# Single-residue replacements in a minibinder against a bacterial glutaredoxin

The target was a bacterial glutaredoxin.

Target sequence: MKTIMAFYLNGCPYCANAKKAVEELTRENAAYQSIDLTWYEETEHADLLPAHPYTYVPNMFVDDEKRYEAHPGEMYDETKAKIKAVFDSVL

Starting binder sequence: SSAEMRAFIVFLAHKSSIKLAKELVKEGVAEEYIKMFEEMLEEVKATGEGEEDENEFYPEMILKKAIKLIKKYLKEAQ

Here is the predicted structure of the unmutated complex.
Amino acid sequence: MKTIMAFYLNGCPYCANAKKAVEELTRENAAYQSIDLTWYEETEHADLLPAHPYTYVPNMFVDDEKRYEAHPGEMYDETKAKIKAVFDSVL
Amino acid sequence: SSAEMRAFIVFLAHKSSIKLAKELVKEGVAEEYIKMFEEMLEEVKATGEGEEDENEFYPEMILKKAIKLIKKYLKEAQ
Repeated sequence: MKTIMAFYLNGCPYCANAKKAVEELTRENAAYQSIDLTWYEETEHADLLPAHPYTYVPNMFVDDEKRYEAHPGEMYDETKAKIKAVFDSVL
Repeated sequence: SSAEMRAFIVFLAHKSSIKLAKELVKEGVAEEYIKMFEEMLEEVKATGEGEEDENEFYPEMILKKAIKLIKKYLKEAQ
């Protein structure tokens, strides 16, 4: 089983979309419930950032490899599709 | 404008706060941005927009966090 590390910032609307997308995906496919996804608020985990470089939140790392990073203007459907691809890649 | 300020704060919510703070200190513009963000924070507080939906967008929280981090890294660089 692979662990997904996700970084976020409190108050970020793109992060809220990603968390909603994770909830919807897990409800739609029970296989995703076995995924060990942990959310890290960036400002509380500065020591993790050197090994996990990114510019934007939210993002997702698998085995310290960035598999998803949001971009400015990203819409909900794109976010959900990209997160689904990450989930499928770790099943 | 209020719309322009709101769009800028959405951008701040999305960009790494630590990376931004370190870049502003490195570029020597930290004090200018602290002043700008403090002015924006006062405007947000005056309009009541800083208490918006906690699941979607929190302008006051974003600005406070940005100011705090920039001040932290500015002090560490001195």

All structures and binding effects described here, however plausible, were computed rather than measured.

## 1. Phe11Trp

Phe11, in the binder's first helix, grazed target Tyr56 and was replaced with tryptophan. The mutant ranked better than the starting design and became the current lead. Trp11 touched Tyr56 just as lightly, but binder His14 traded target Ala70 for Val57, while binder Lys15 and Glu56 gained contacts with target Thr55 and Ala16, respectively. The larger ring may therefore have acted indirectly, by adjusting how the binder sat.

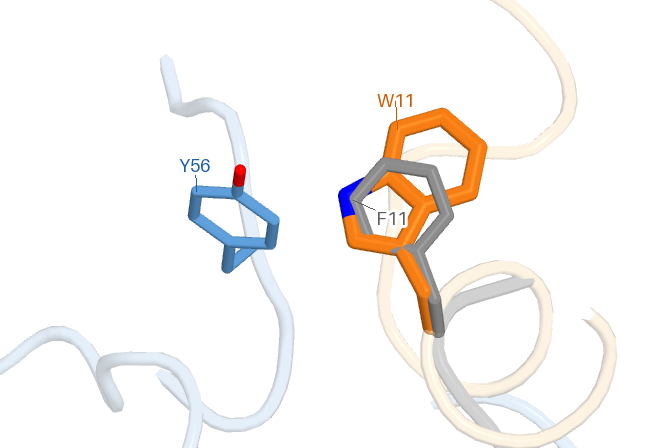
Phe11Trp beside target Tyr56, with the old side chain in gray, the new one in orange and the target in blue. Dashes in these pictures mark polar contacts in a single prediction; the description keeps to bonds found in a majority of the models.

## 2. Lys15Ser

Serine replaced binder Lys15, a loop residue lying against target Thr55 and Tyr56. Predicted affinity was higher, and the replacement was kept. Ser15 only brushed target Leu9, Thr55 and Tyr56. The lysine's packing was apparently dispensable, although the contacts did not explain the gain.

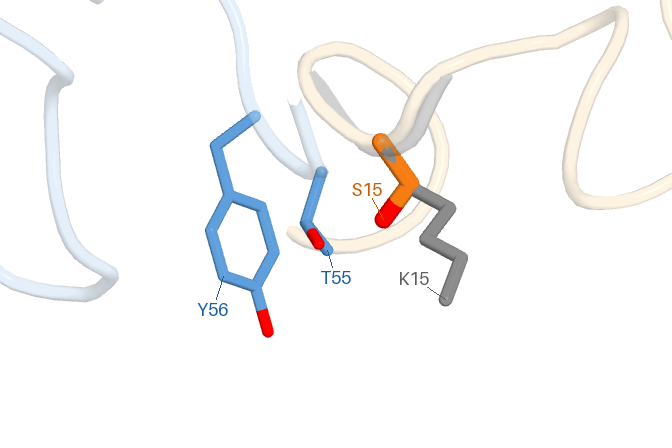
Lys15Ser with target Thr55 and Tyr56.

## 3. Phe57Ile

Binder loop residue Phe57, which rested on target Pro13, was changed to isoleucine. This mutant was inferior to the current lead by the score and was set aside. Ile57 still met Pro13, but binder Asn55 lost its contact there, and binder Ile62 parted from target Gly11. Aromatic faces stack well on proline, and a branched side chain may have supported the surrounding packing less well.

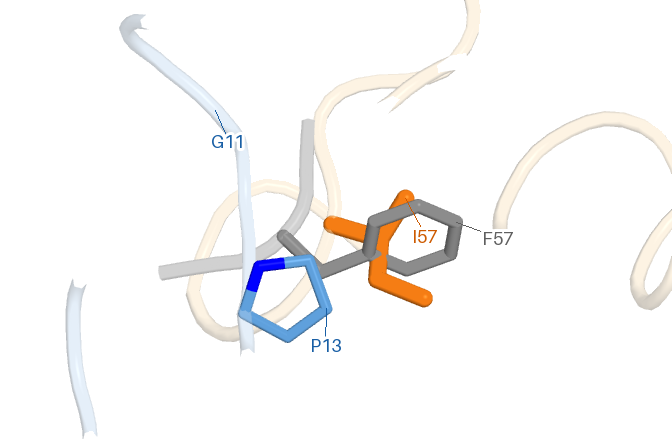
Phe57Ile with target Gly11 and Pro13.

## 4. Glu56Gly

In the same binder loop, Glu56 made glancing contact with target Gly11 and Ala16 and was replaced with glycine. The mutant ranked far better and became the current lead. Gly56 lightly touched target Gly11, Cys12, Pro13 and Ala16, and binder Tyr58 gained a hydrogen bond between its backbone and that of Gly11. Binder Lys65 also reached target Thr43, while binder Asn55 loosened from Pro13. Glycine's small size and conformational freedom probably let the loop settle where the backbones could pair.

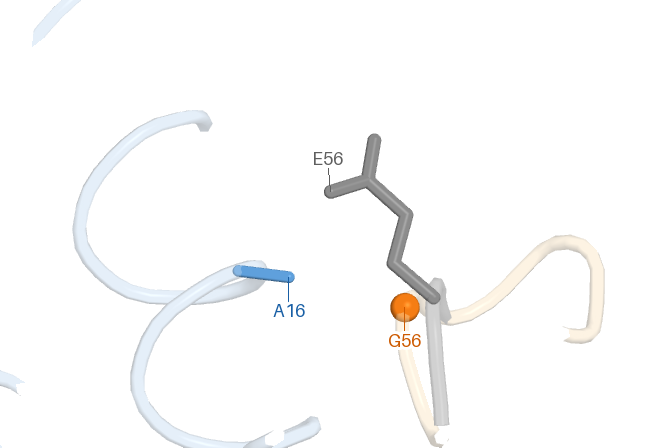
Glu56Gly with target Ala16.

## 5. Ser15Asn

Asparagine was substituted for binder Ser15, which skimmed target Leu9, Thr55 and Tyr56. The replacement was expected to reduce affinity, so serine stayed. Asn15 made the same faint contacts, leaving no evident structural reason for the loss.

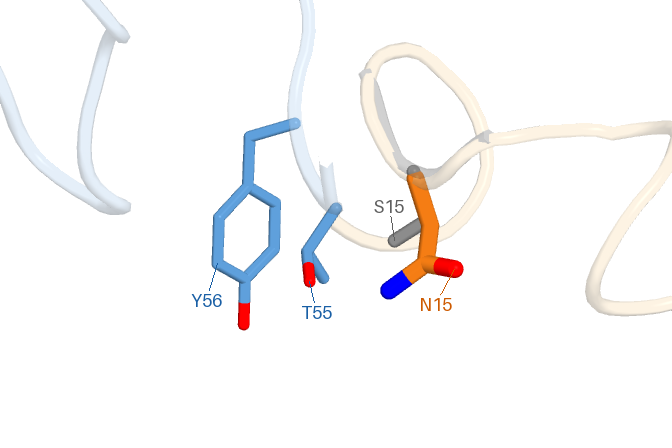
Ser15Asn with target Thr55 and Tyr56.

## 6. Ile18Tyr

Ile18, in the binder's second helix, nestled against target Glu42, Ala46 and Leu49 and hydrogen-bonded to Glu42 through its backbone. With tyrosine in its place, predicted affinity was far lower, and the current lead stood. Tyr18 retained those interactions, added packing against target Thr43 and formed a hydrogen bond to that residue's backbone. These contacts did not account for the drop, but the largely aliphatic patch may have accommodated a compact side chain more readily than a long, polar-tipped ring.

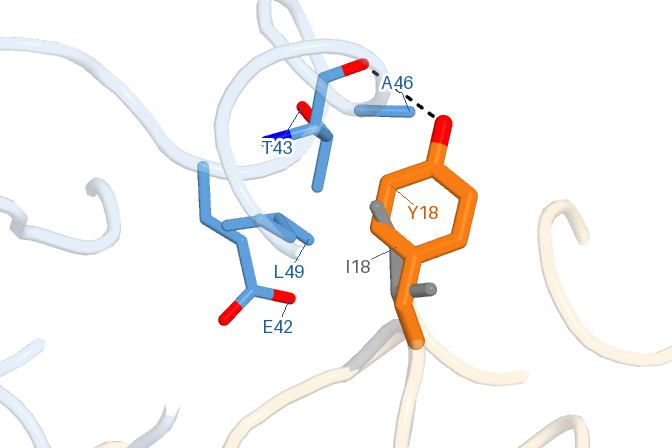
Ile18Tyr with target Glu42, Thr43, Ala46 and Leu49.

## 7. Leu69Ile

Leu69, in the binder's fourth helix, lay against target Thr43 and was exchanged for isoleucine. The ranking was essentially unchanged, and leucine was retained. Ile69 also contacted Thr43, and binder Lys65 gained a contact with target Leu9. The two hydrophobic isomers seemed to serve equally well.

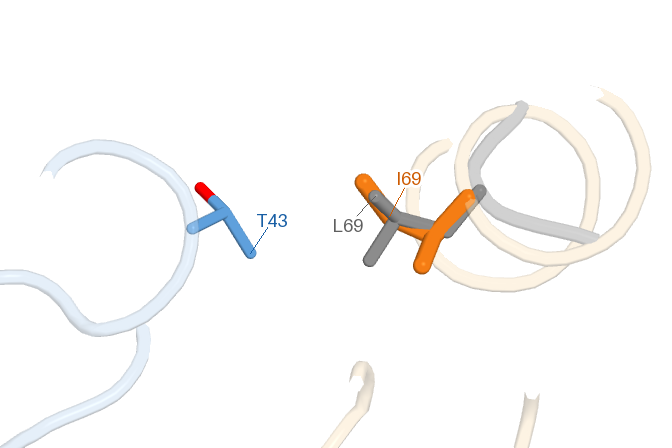
Leu69Ile with target Thr43.

## 8. Asn55Ser

Binder loop residue Asn55, in marginal contact with target Pro13 and Ala16, was shortened to serine. Predicted affinity stayed about the same, and the mutant was not adopted. Ser55 approached the same residues just as loosely, suggesting that this side chain contributed little.

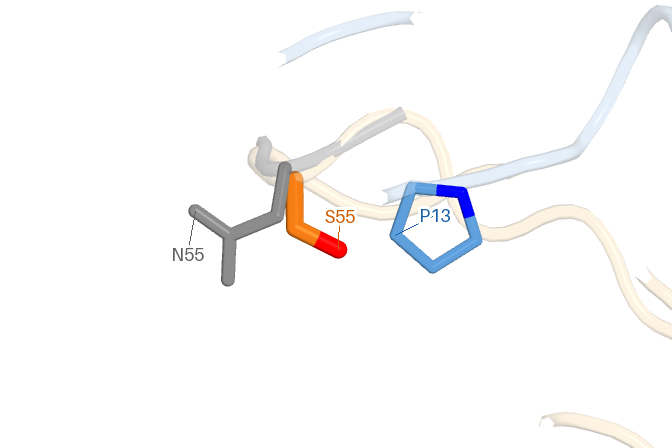
Asn55Ser with target Pro13.

## 9. Tyr73Leu

Leucine replaced Tyr73, which only just reached target Ala46 from the binder's fourth helix. The mutant ranked worse and was dropped. Leu73 had no consistent contact with the target, and binder Lys65 exchanged a hydrogen bond to the backbone of target Asn10 for one to target Thr43. The tyrosine may have helped to position this helix despite its slight direct contact.

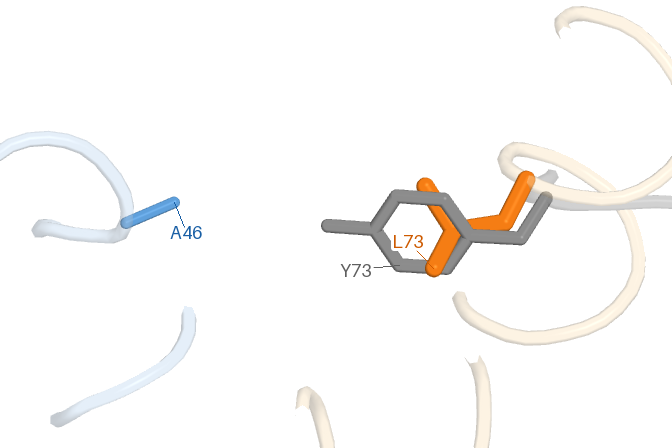
Tyr73Leu with target Ala46.

## 10. Ser16Leu

Binder loop residue Ser16 was changed to leucine. The serine had hydrogen-bonded to target Glu42, lain against target Tyr54 and paired its backbone with that of target Thr55. The replacement was expected to hurt greatly and was not kept.

Leu16 preserved the backbone pairing and touched Glu42 and Tyr54, but had no hydroxyl to offer the carboxylate. Among other shifts, hydrogen bonds from binder Lys19 to target Thr55 and from binder Lys65 to the backbone of target Asn10 disappeared. Nonpolar bulk probably both deprived Glu42 of a partner and disturbed the nearby polar network.

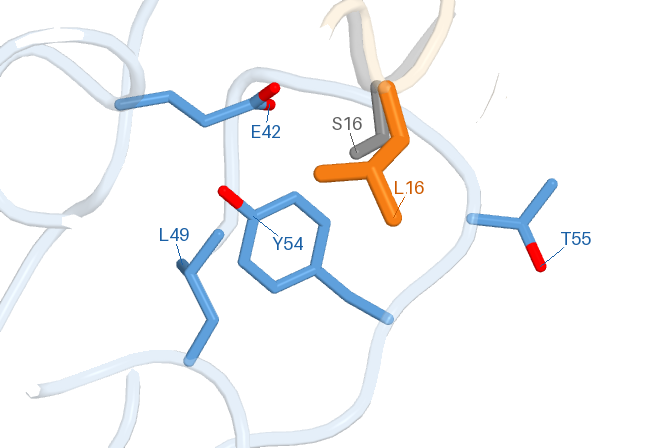
Ser16Leu with target Glu42, Leu49, Tyr54 and Thr55.

## 11. His14Gly

His14, at the end of the binder's first helix, was replaced with glycine. It had contacted target Tyr14, Tyr56, Val57 and Pro72, and both its backbone and its side chain had hydrogen-bonded to the backbone of Val57. The mutant was superior by the score and became the current lead.

Gly14 kept only the backbone pairing with Val57, but binder Trp11 now rested on target Pro72, and binder Ser17 on target Leu9. Removing the imidazole may have made room for these neighbors and avoided the cost of burying a polar ring.

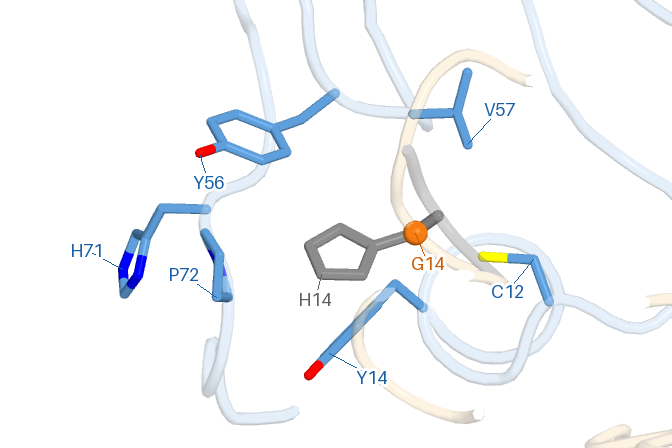
His14Gly with target Cys12, Tyr14, Tyr56, Val57, His71 and Pro72.

## 12. Lys65Tyr

From the binder's fourth helix, Lys65 formed a salt bridge with target Glu41 and leaned on target Thr43. Replacing it with tyrosine lowered predicted affinity, so lysine was retained. Tyr65 merely grazed target Asn10 and Glu41. Loss of the charge pair, which a neutral ring could not reproduce, was the likely cause.

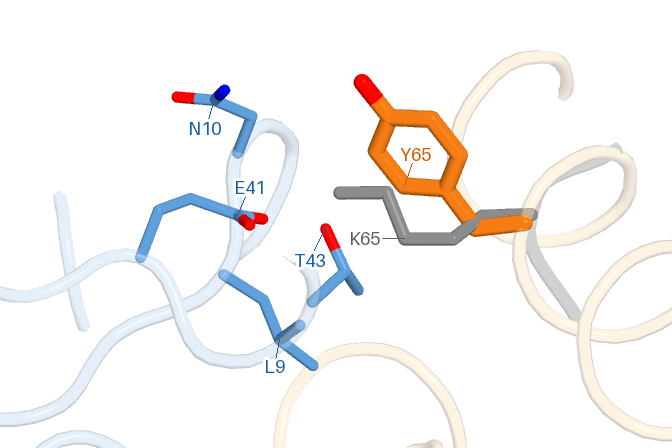
Lys65Tyr with target Leu9, Asn10, Glu41 and Thr43.

## 13. Leu69Tyr

Binder Leu69, which touched target Thr43 only lightly in the current lead, was changed to tyrosine. The two designs ranked about equally, and leucine stayed. Tyr69 pressed against Thr43 and hydrogen-bonded to its backbone, while binder Ser17 lost contact with target Leu9. These changes may have offset each other, or the new bond may have offered little over one to water.

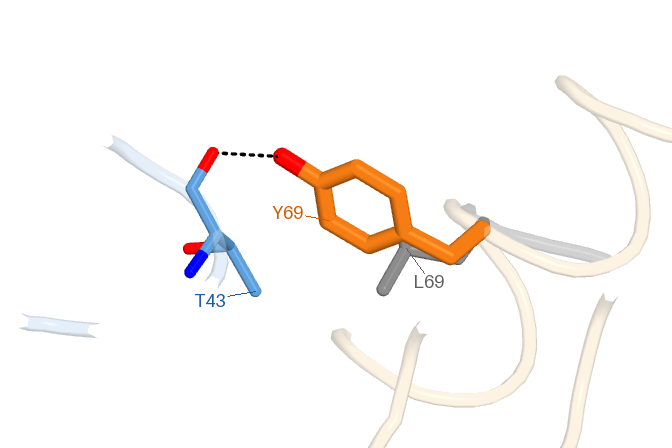
Leu69Tyr with target Thr43.

## 14. Ala13Leu

Ala13, in the binder's first helix, sat against target Cys12 and was enlarged to leucine. The mutant ranked far worse and was discarded. It could not be placed reliably on the target, so no new contacts could be assigned. Most plausibly, the space beside Cys12 admitted a methyl group but not a leucine side chain.

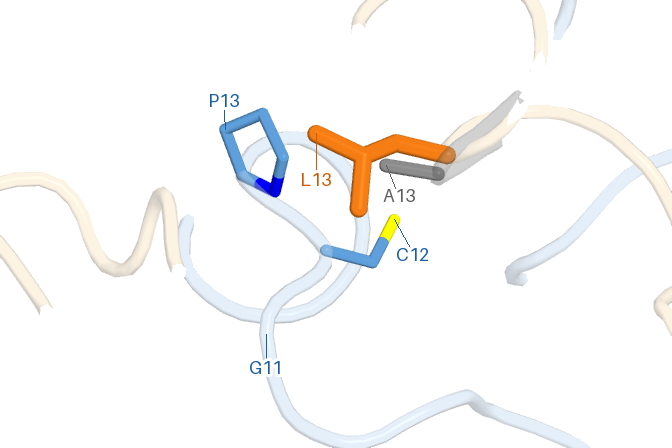
Ala13Leu with target Gly11, Cys12 and Pro13.

## 15. Asn55Asp

Aspartate replaced binder Asn55, which still lay at the fringe of target Pro13 and Ala16. The change was expected neither to help nor to hurt and was not carried forward. Asp55 kept the same slight contacts. As with serine, the result suggested a peripheral position, here tolerant of a negative charge.

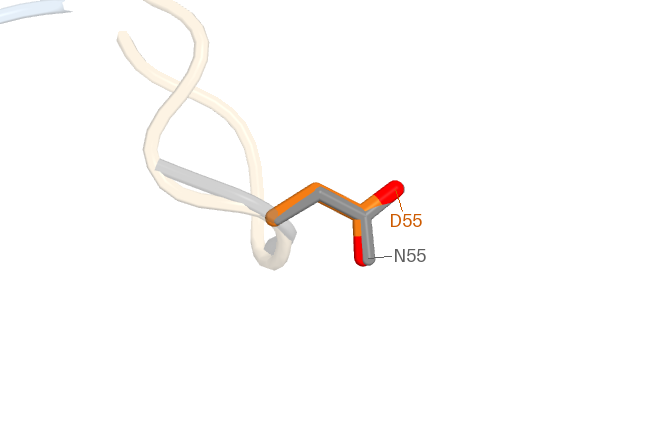
Asn55Asp, with no target residue near enough to be drawn.

## 16. Ser15Asn

Ser15Asn was tested again, now in a binder carrying Gly14, where the serine brushed target Leu9, Thr55, Tyr56 and Val57. Predicted affinity was about level with that of the current lead, which was retained. Asn15 this time settled against Tyr56. The contrast with its earlier, unfavorable result suggested that its effect depended on the neighboring residue.

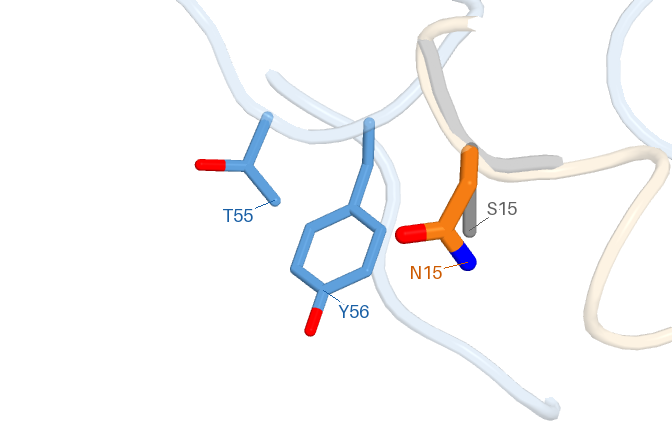
Ser15Asn beside target Thr55 and Tyr56.

## 17. Met61Leu

Met61, in the binder's fourth helix, lay against target Asn10 and was replaced with leucine. The mutant was comparable by the score, and methionine stayed. Leu61 maintained the Asn10 contact, although binder Lys65 no longer leaned on target Thr43. A nonpolar side chain of similar size appeared sufficient.

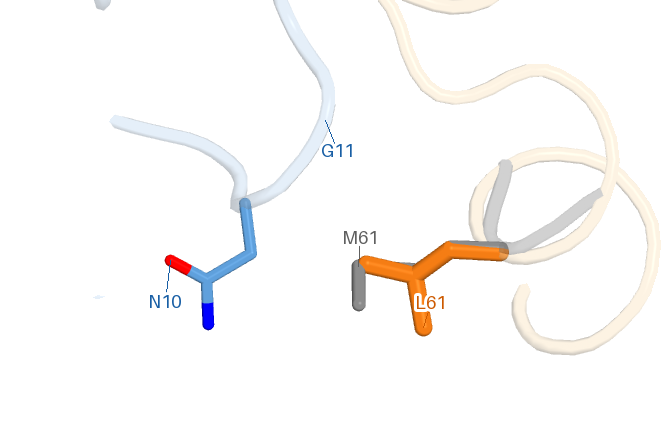
Met61Leu with target Asn10 and Gly11.

## 18. Ser15Leu

Leucine was introduced at binder Ser15, which loosely adjoined target Leu9, Thr55, Tyr56 and Val57. The ranking hardly moved, and serine was kept. Leu15 rested on Tyr56, as lysine and, in its second test, asparagine had done. None of them outranked serine, suggesting that closer packing here offered little.

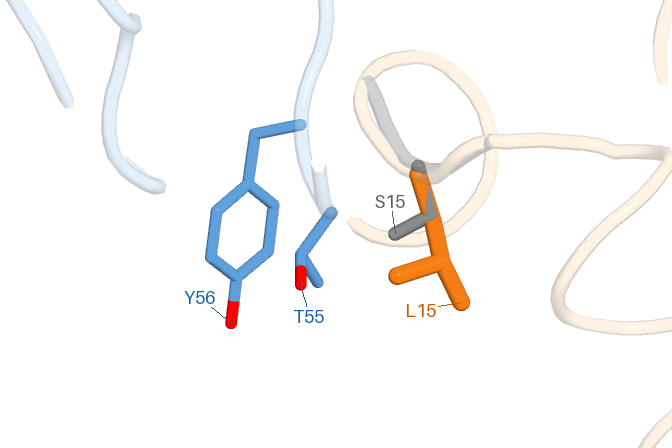
Ser15Leu with target Thr55 and Tyr56.

## The final design and what the predictions favored

The best design overall was mutant 11, which combined Phe11Trp, His14Gly, Lys15Ser and Glu56Gly. It ranked far better than the starting design, and its interface was predicted with confidence.

Final binder sequence: SSAEMRAFIVWLAGSSSIKLAKELVKEGVAEEYIKMFEEMLEEVKATGEGEEDENGFYPEMILKKAIKLIKKYLKEAQ

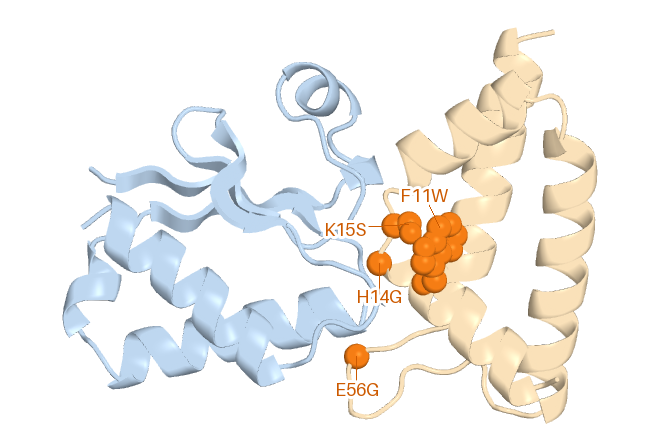
The final complex, with the target in pale blue, the binder in pale orange and side chains that differ from the start as orange spheres.

The predictions favored a binder whose backbone paired with the target's loops: binder Gly14 with target Val57, Ser16 with target Thr55, and Tyr58 with target Gly11. Small binder residues were preferred around these bonds, namely alanine at 13, glycine at 14 and 56, and serine at 16, whose hydroxyl engaged target Glu42. The backbones of binder Ser17 and Ile18 also bonded to Glu42. Binder Lys19 bonded to target Thr55, and a positive side chain at binder position 65 complemented target Glu41.

Around this polar core, the favored binder packed an aliphatic Ile18 against target Ala46 and Leu49, and aromatic Trp11 and Phe57 against target Pro72 and Pro13, respectively. Binder Val10 and Ile62, never varied, covered target Tyr14 and Gly11. Tyrosine was preferred to leucine at binder position 73, and nothing tried surpassed serine at 15, whereas positions 55, 61 and 69 tolerated the replacements tested. The predictions argued against giving up the ring at 57 or the charge at 65, and most strongly against the larger side chains tried at 13, 16 and 18, even where these added contacts.